The target was a DUF2188 domain-containing protein from Actinomycetes, possibly a single domain of it.

Target sequence: MTWYWRFLDPDGELMKDDDGGPAGRGVEFPTQSDAESWIGEHWRHLAESGVDSVILYEDERQVYGPMSLQPPE

Starting nanobody (both chains numbered sequentially): QVQLQESGGGLVQAGGSLRLSCAASGNTSSIVRMGWYRQAPGKEREFVAGIFFGVTYYADSVKGRFTISRDNAKNTVYLQMNSLKPEDTAVYYCAALSRYSGPYYWGQGTQVTVSS

Co-folded model of the target and the binder:
Amino acid sequence: MTWYWRFLDPDGELMKDDDGGPAGRGVEFPTQSDAESWIGEHWRHLAESGVDSVILYEDERQVYGPMSLQPPE
Amino acid sequence: QVQLQESGGGLVQAGGSLRLSCAASGNTSSIVRMGWYRQAPGKEREFVAGIFFGVTYYADSVKGRFTISRDNAKNTVYLQMNSLKPEDTAVYYCAALSRYSGPYYWGQGTQVTVSS
């Protein structure tokens, strides 16, 4: 069981890293709580880098998301 | 649906302290982000402090003076405001966001007035 995030840009498109794979690939967590704590620590950096929203996965299953990183309107 | 109710506002002298509370009710287990915003008359609403998955963050204007905390058992977030200044006078609003998508939820606001 591997927990991880996928990042979407403002157009809702999956963001890629320099190698063409999903941005954030290789950053994996053993629990949902660990994944969520990581977002709490890094969400501002992600938003500054162009991440508009995030999707939480457990292996192949989408658990929830897209969850906005933007401030309320 | 989530409902938010602020309390703890009032009149206080400059240099004083207040503690605001925001109690959440309804489907509260999904709330992952809560925060405080404020709006003074004739000004745009501005961010004050927030907590996202247990991590706190603050506007520069309140760092060192205000502390946000959350009691998950009571589904309540607090804003401890110390060393208050007249420029802190505003209506303070609580806001919350669910992990399952949807709009931000807002409280109705509580007035804080800091006199010199």

Every structure and effect described here was predicted, and none rests on a binding measurement.

## Step 1: Tyr100 and Tyr104

Y100K with Y104I was strongly disfavored by the calculation. In the binder's CDR3, Tyr100 had rested against target Tyr64, while Tyr104 had lain along target Pro71 and Pro72 and hydrogen-bonded to the Gln70 backbone. The variant could not be placed reliably. Losing two rings suited to tyrosine and proline surfaces was a plausible cause, though neither substitution was isolated.

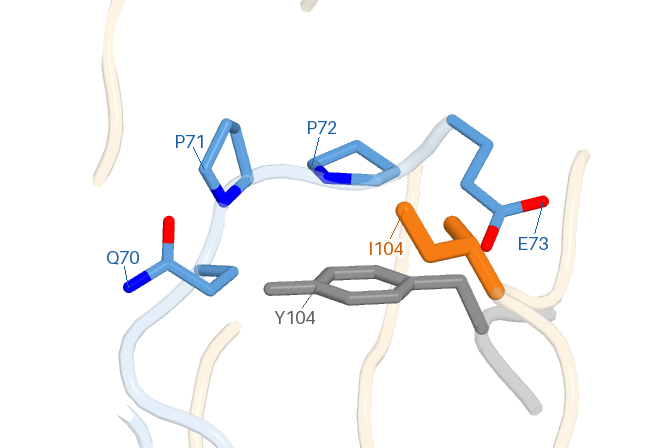
Y104I overlaid on the earlier pose near target Gln70 to Glu73, with the old side chain gray, the new one orange and target residues blue. These views use one predicted model apiece and draw its polar contacts as dashes; the text goes by what most predictions agree on, which may be fewer bonds.

## Step 2: Phe53

The calculation strongly disfavored F53K. Phe53, in the binder's CDR2, had packed against target Glu36, Ile39 and Met67, and with lysine no dependable pose emerged. Although Glu36 offered an opposite charge, the site appeared to need a nonpolar side chain more than an ion pair.

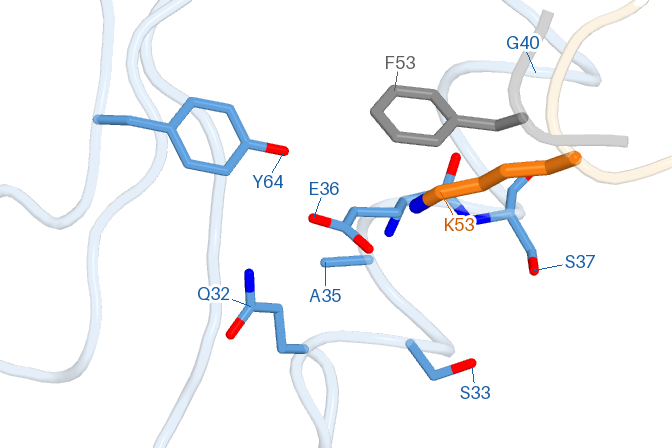
F53K overlaid on the earlier pose, near target Glu36, Ser37, Gly40 and Tyr64.

## Step 3: Ser98 and Arg99

S98W and R99T together were heavily disfavored, leaving the binding mode uncertain. In CDR3, Ser98 had only grazed target Met67, and Arg99 had leaned on target Tyr64. Tryptophan may have crowded the loop, or threonine may have been too short to replace arginine.

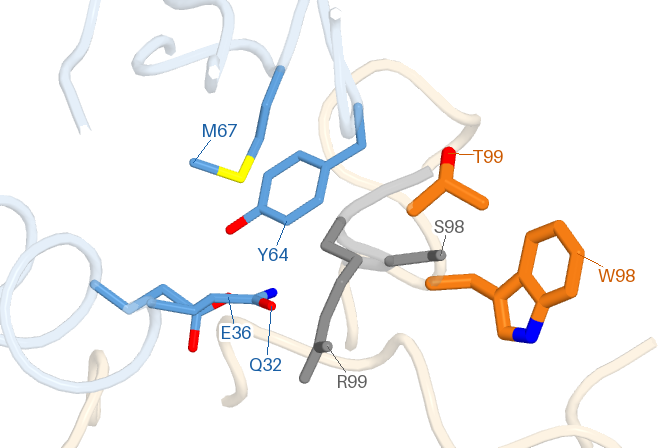
S98W and R99T overlaid on the earlier pose, near target Glu36, Tyr64 and Met67.

## Step 4: Tyr57 and Leu97

Pairing Y57M with L97H was also strongly disfavored. The binder's CDR2 Tyr57 had sat against target Trp43, whereas its CDR3 Leu97 had just brushed target Ser68. No trustworthy arrangement was found for the variant. Giving up an aromatic pairing could have mattered, as could the more polar histidine.

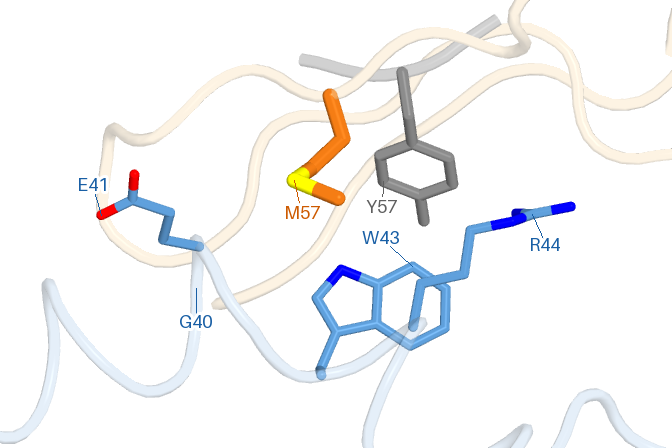
Y57M beside target Gly40, Glu41, Trp43 and Arg44.

## Step 5: Val55 and Tyr57

V55M with Y57L was disfavored by a wide margin. These CDR2 positions had covered a helical stretch of the target, Val55 at Gly40 and Glu41 and Tyr57 at Trp43, and the variant had no reliable pose. Glycine leaves a shallow surface that may suit compact valine better than methionine. The ring at binder position 57 was again missing, but again not as the only change.

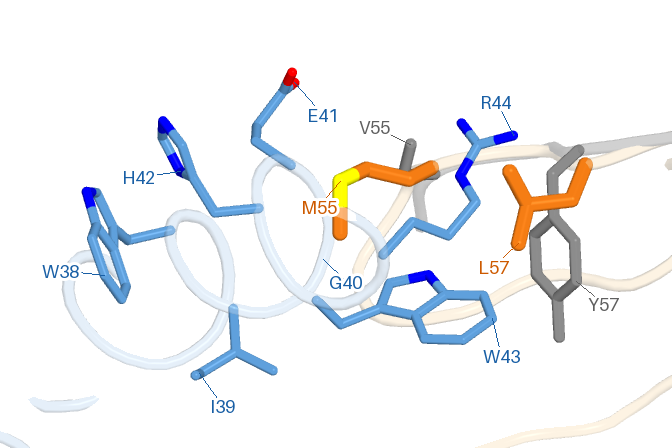
V55M and Y57L overlaid on the earlier pose, near target Gly40, Glu41 and Trp43.

## Step 6: Val32 and Gly102

The calculation favored V32A with G102N, and this variant replaced the starting design as the current lead. In CDR1, Ala32 skimmed target Met67 just as valine had. In CDR3, neither Gly102 nor Asn102 held a steady contact with the target. The contacts therefore did not explain the gain, and either substitution could have supplied it.

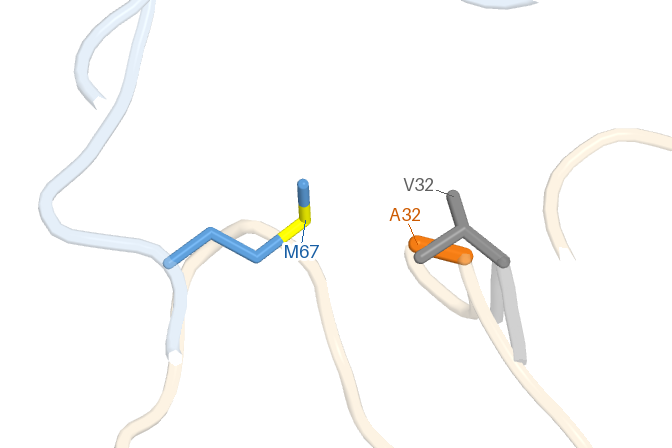
V32A next to target Met67.

## Step 7: Thr56 and Tyr104

T56P together with Y104W was favored, and both were carried into the current lead. CDR2 position 56 made no lasting target contact before or after. The binder's Trp104 kept the packing on target Pro72 but gave up tyrosine's Pro71 contact and its hydrogen bond to the Gln70 backbone. Meanwhile Arg33, in CDR1, left target Trp43 and gained a hydrogen bond to the Ser68 backbone. That bond, a broader ring against proline or a stiffer CDR2 might each have contributed.

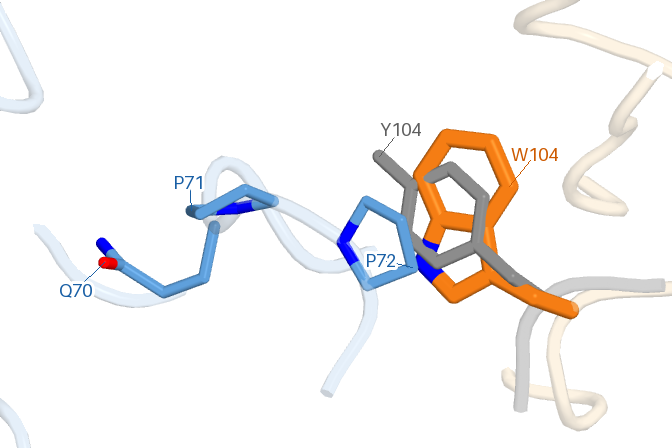
Y104W beside target Gln70, Pro71 and Pro72.

## Step 8: Phe52

F52V was disfavored relative to the current lead. The binder's CDR2 Phe52 had spanned target Ile39, Gly40 and Trp43 in the helix and Met67 and Leu69 in the loop. Valine reached only Gly40 and Trp43. It was still hydrophobic, but apparently too small to bridge the two parts of this nonpolar patch.

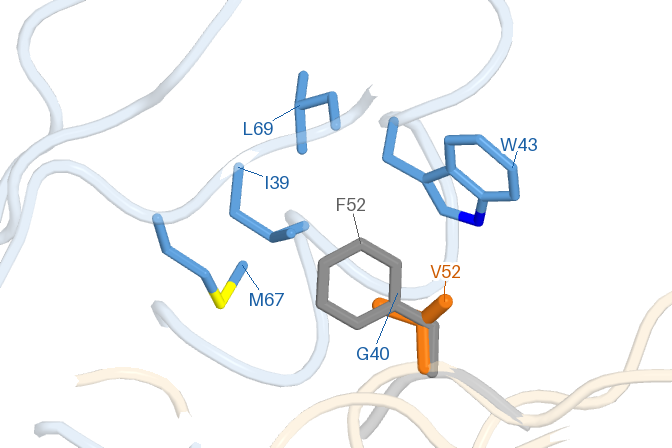
F52V among target Ile39, Gly40, Trp43, Met67 and Leu69.

## Step 9: Phe53 and Val55

The calculation strongly disfavored F53I with V55R and gave no convincing pose. The binder lost the Phe53 ring that had met target Glu36, Ile39 and Met67, along with the valine over Gly40 and Glu41. Branched isoleucine may have fitted poorly, or arginine may have been too bulky, despite the nearby acidic Glu41.

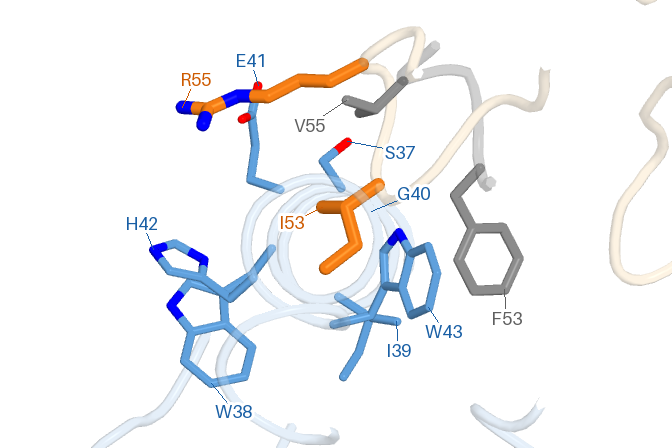
F53I and V55R overlaid on the earlier pose, near target Ile39, Gly40 and Glu41.

## Step 10: Ser101

S101N was neither favored nor disfavored, so the current lead kept serine. This CDR3 residue had hydrogen-bonded to the target's Pro66 backbone in the starting design, but by now had no steady contact. Asparagine packed against Pro66 without a clear benefit, suggesting that either small polar residue was acceptable.

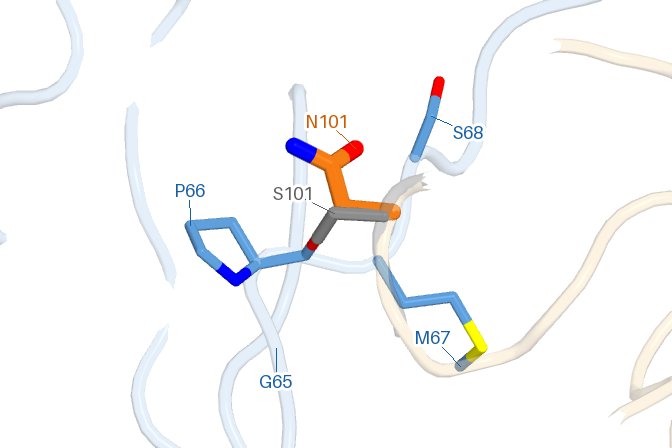
S101N near target Gly65, Pro66, Met67 and Ser68.

## Step 11: Arg99

Reversing a charge with R99E was disfavored. In the current lead, the binder's Arg99 formed a salt bridge with target Glu36 as well as packing on Tyr64. Glutamate retained the Tyr64 contact but put a negative charge close to Glu36. Because the packing survived, the change from attraction to repulsion was the likeliest explanation.

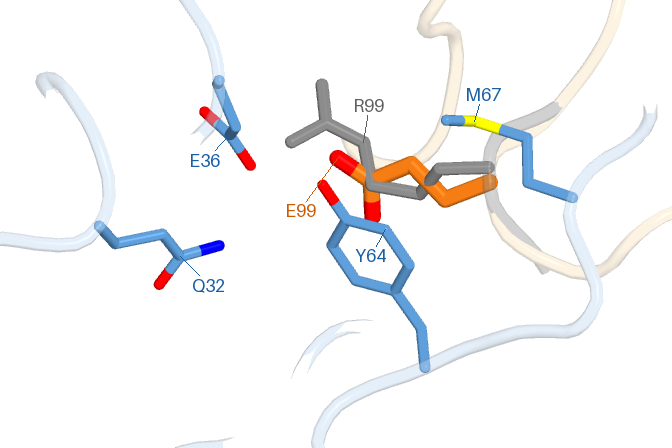
R99E near target Gln32, Glu36, Tyr64 and Met67.

## Step 12: Phe52 and Val55

F52I combined with V55S was disfavored by the calculation. The binder's Ile52 kept target Ile39 and Trp43 but lost Gly40, Met67 and Leu69, while Ser55 kept Gly40 and lost Glu41. New packing of binder Arg33 on target Leu69 evidently did not compensate. Both substitutions thinned the CDR2 contact surface, and their shares could not be separated.

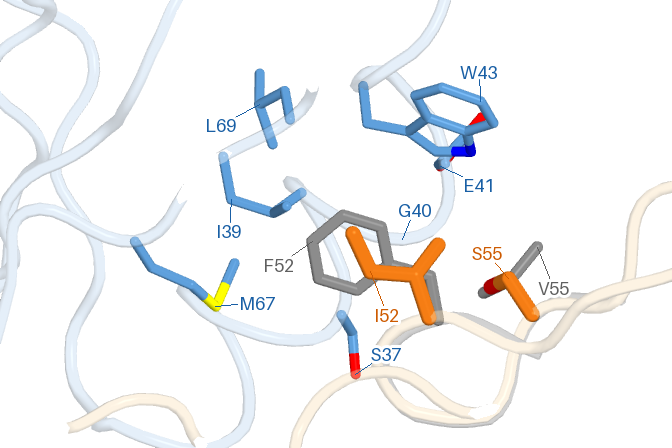
F52I and V55S near target Ile39, Gly40, Glu41, Trp43, Met67 and Leu69.

## Step 13: Phe52 and Trp104

F52L with W104I was heavily disfavored. Like valine before it, the binder's Leu52 touched only target Gly40 and Trp43. Ile104 still met target Pro72, but the pose shifted and binder Arg33 lost its hydrogen bonds to the Ser68 and Gln70 backbone. Removing two rings at once may have loosened the seating on which those bonds depended.

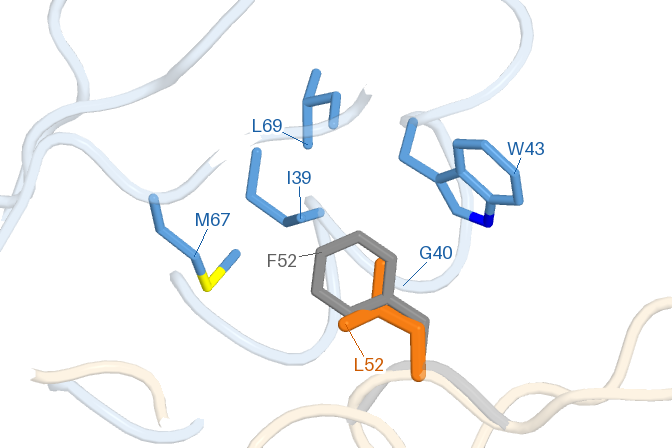
F52L among target Ile39, Gly40, Trp43, Met67 and Leu69.

## Step 14: Arg33 and Leu97

The calculation strongly disfavored R33N with L97T, and the complex could not be modelled with confidence. The binder's Arg33 had bonded to the backbone of target Ser68 and Gln70, and Leu97 had by now packed against Ser68. Asparagine probably lacked the reach to replace arginine's bonds, although the smaller threonine could also have weakened the hold on this loop.

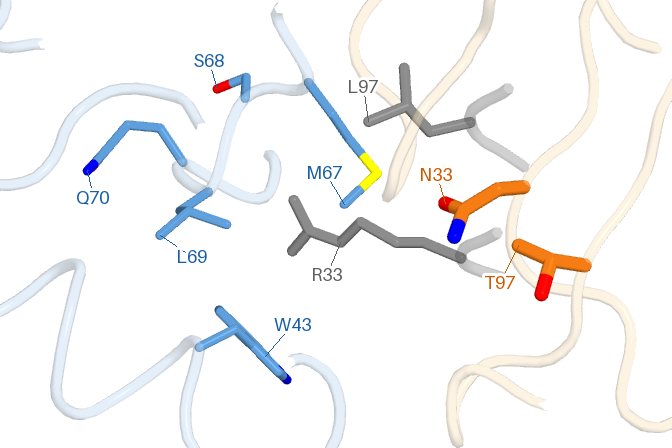
R33N and L97T near target Trp43, Met67, Ser68, Leu69 and Gln70.

## Step 15: Phe53 and Leu97

F53Y with L97R was disfavored by a large margin, again without a dependable pose. Tyrosine preserved the binder's ring facing target Glu36, Ile39 and Met67, but added a hydroxyl that may have been hard to accommodate. Arginine put a long, charged side chain where leucine had met target Ser68. The pair could not establish that tyrosine alone was harmful.

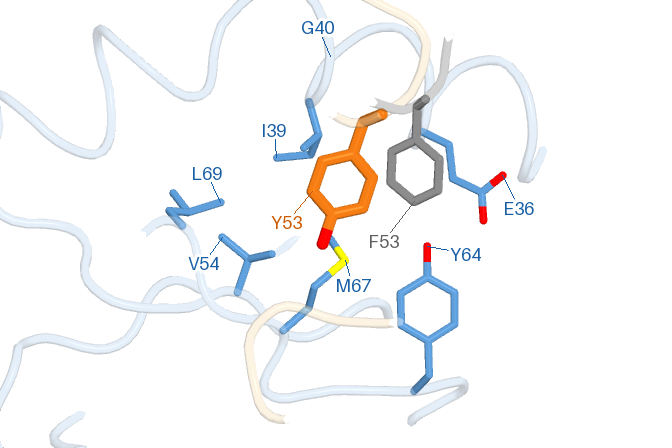
F53Y overlaid on the earlier pose, near target Glu36, Ile39, Tyr64 and Met67.

## Step 16: Phe53 and Trp104

F53L and W104F together were strongly disfavored. The binder's Leu53 held target Glu36 and Ile39 but lost Met67, and neighboring Phe52 lost Ile39. Elsewhere contacts were added: binder Phe104 met target Pro71 as well as Pro72, and binder Arg99 reached Met67. The result suggested that packing around the two CDR2 phenylalanines mattered more than these additions, though the smaller ring at 104 may also have been costly.

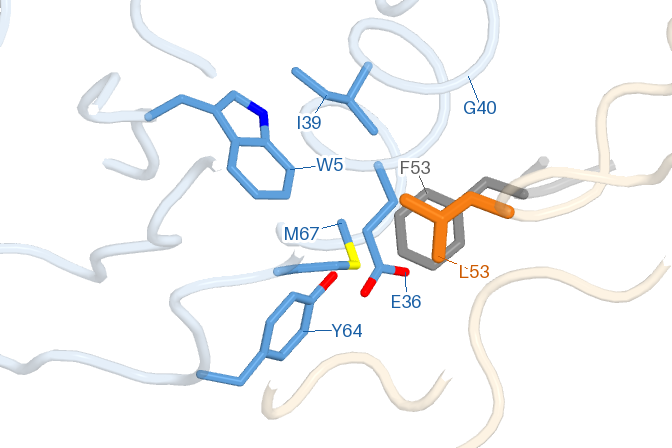
F53L near target Glu36, Ile39, Tyr64 and Met67.

## Step 17: Pro103

P103R was favored by the calculation and entered the current lead. Neither proline nor arginine at this CDR3 position made a steady target contact. However, the binder's adjacent Asn102 now packed on target Met67 and hydrogen-bonded to the Ser68 backbone. The benefit was probably indirect, with removal of proline's backbone constraint letting the loop settle against the target.

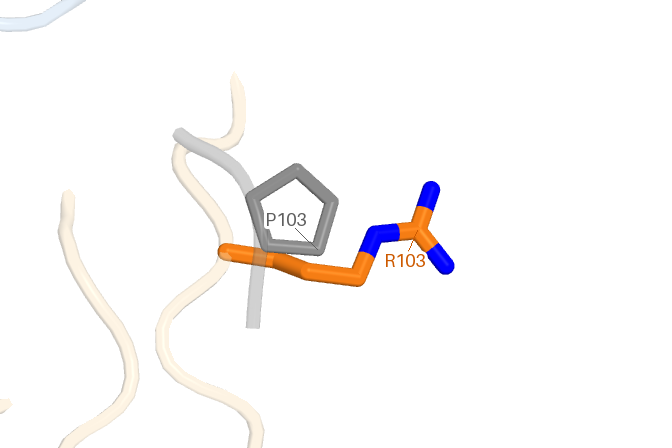
P103R, with no target residue close enough to be drawn.

## The resulting design

The best design overall carried V32A, T56P, G102N, P103R and Y104W. The calculation strongly favored it over the starting nanobody and modelled its interface with confidence.

Final sequence: QVQLQESGGGLVQAGGSLRLSCAASGNTSSIARMGWYRQAPGKEREFVAGIFFGVPYYADSVKGRFTISRDNAKNTVYLQMNSLKPEDTAVYYCAALSRYSNRWYWGQGTQVTVSS

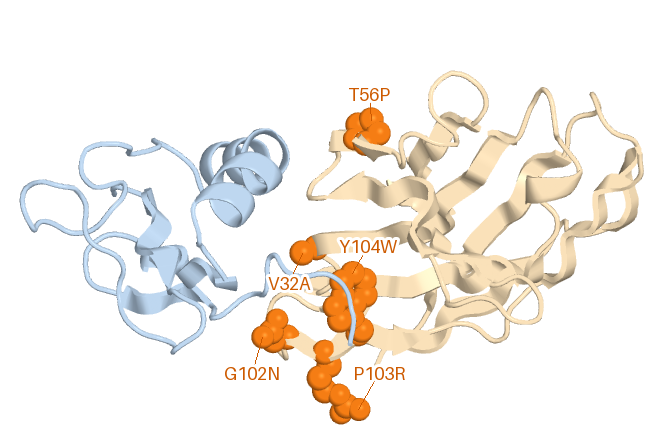
The whole final complex, with the target pale blue, the binder pale orange and side chains that differ from the start as orange spheres.

## What the predictions favored

On the target's helical face, the predictions favored large nonpolar rings. Binder Phe52 bridged target Ile39, Trp43, Met67 and Leu69, and every aliphatic replacement tried lost the last two. Binder Phe53 covered Glu36, Ile39 and Met67, and no variant replacing it held up, although only lysine was tested alone. Compact Val55 lay over target Gly40 and Glu41, and Tyr57 met Trp43 and Arg44; both were changed only in pairs.

Target Glu36 called for a positive partner at binder position 99, where arginine also joined Tyr100 against target Tyr64. The target's loop backbone accepted hydrogen bonds from binder Arg33 at Ser68 and Gln70, and from Asn102 at Ser68. Target Pro72 was covered by aromatic residues: binder Trp104 and the framework's Tyr37 and Trp106.

The changes to avoid, on these predictions, were shrinking Phe52, putting lysine at 53 and placing an acid at 99. Replacing Arg33 or Leu97 also looked risky, on paired evidence only. The favored steps left the CDR2 rings intact and mostly altered residues with little direct contact, including the proline beside Asn102.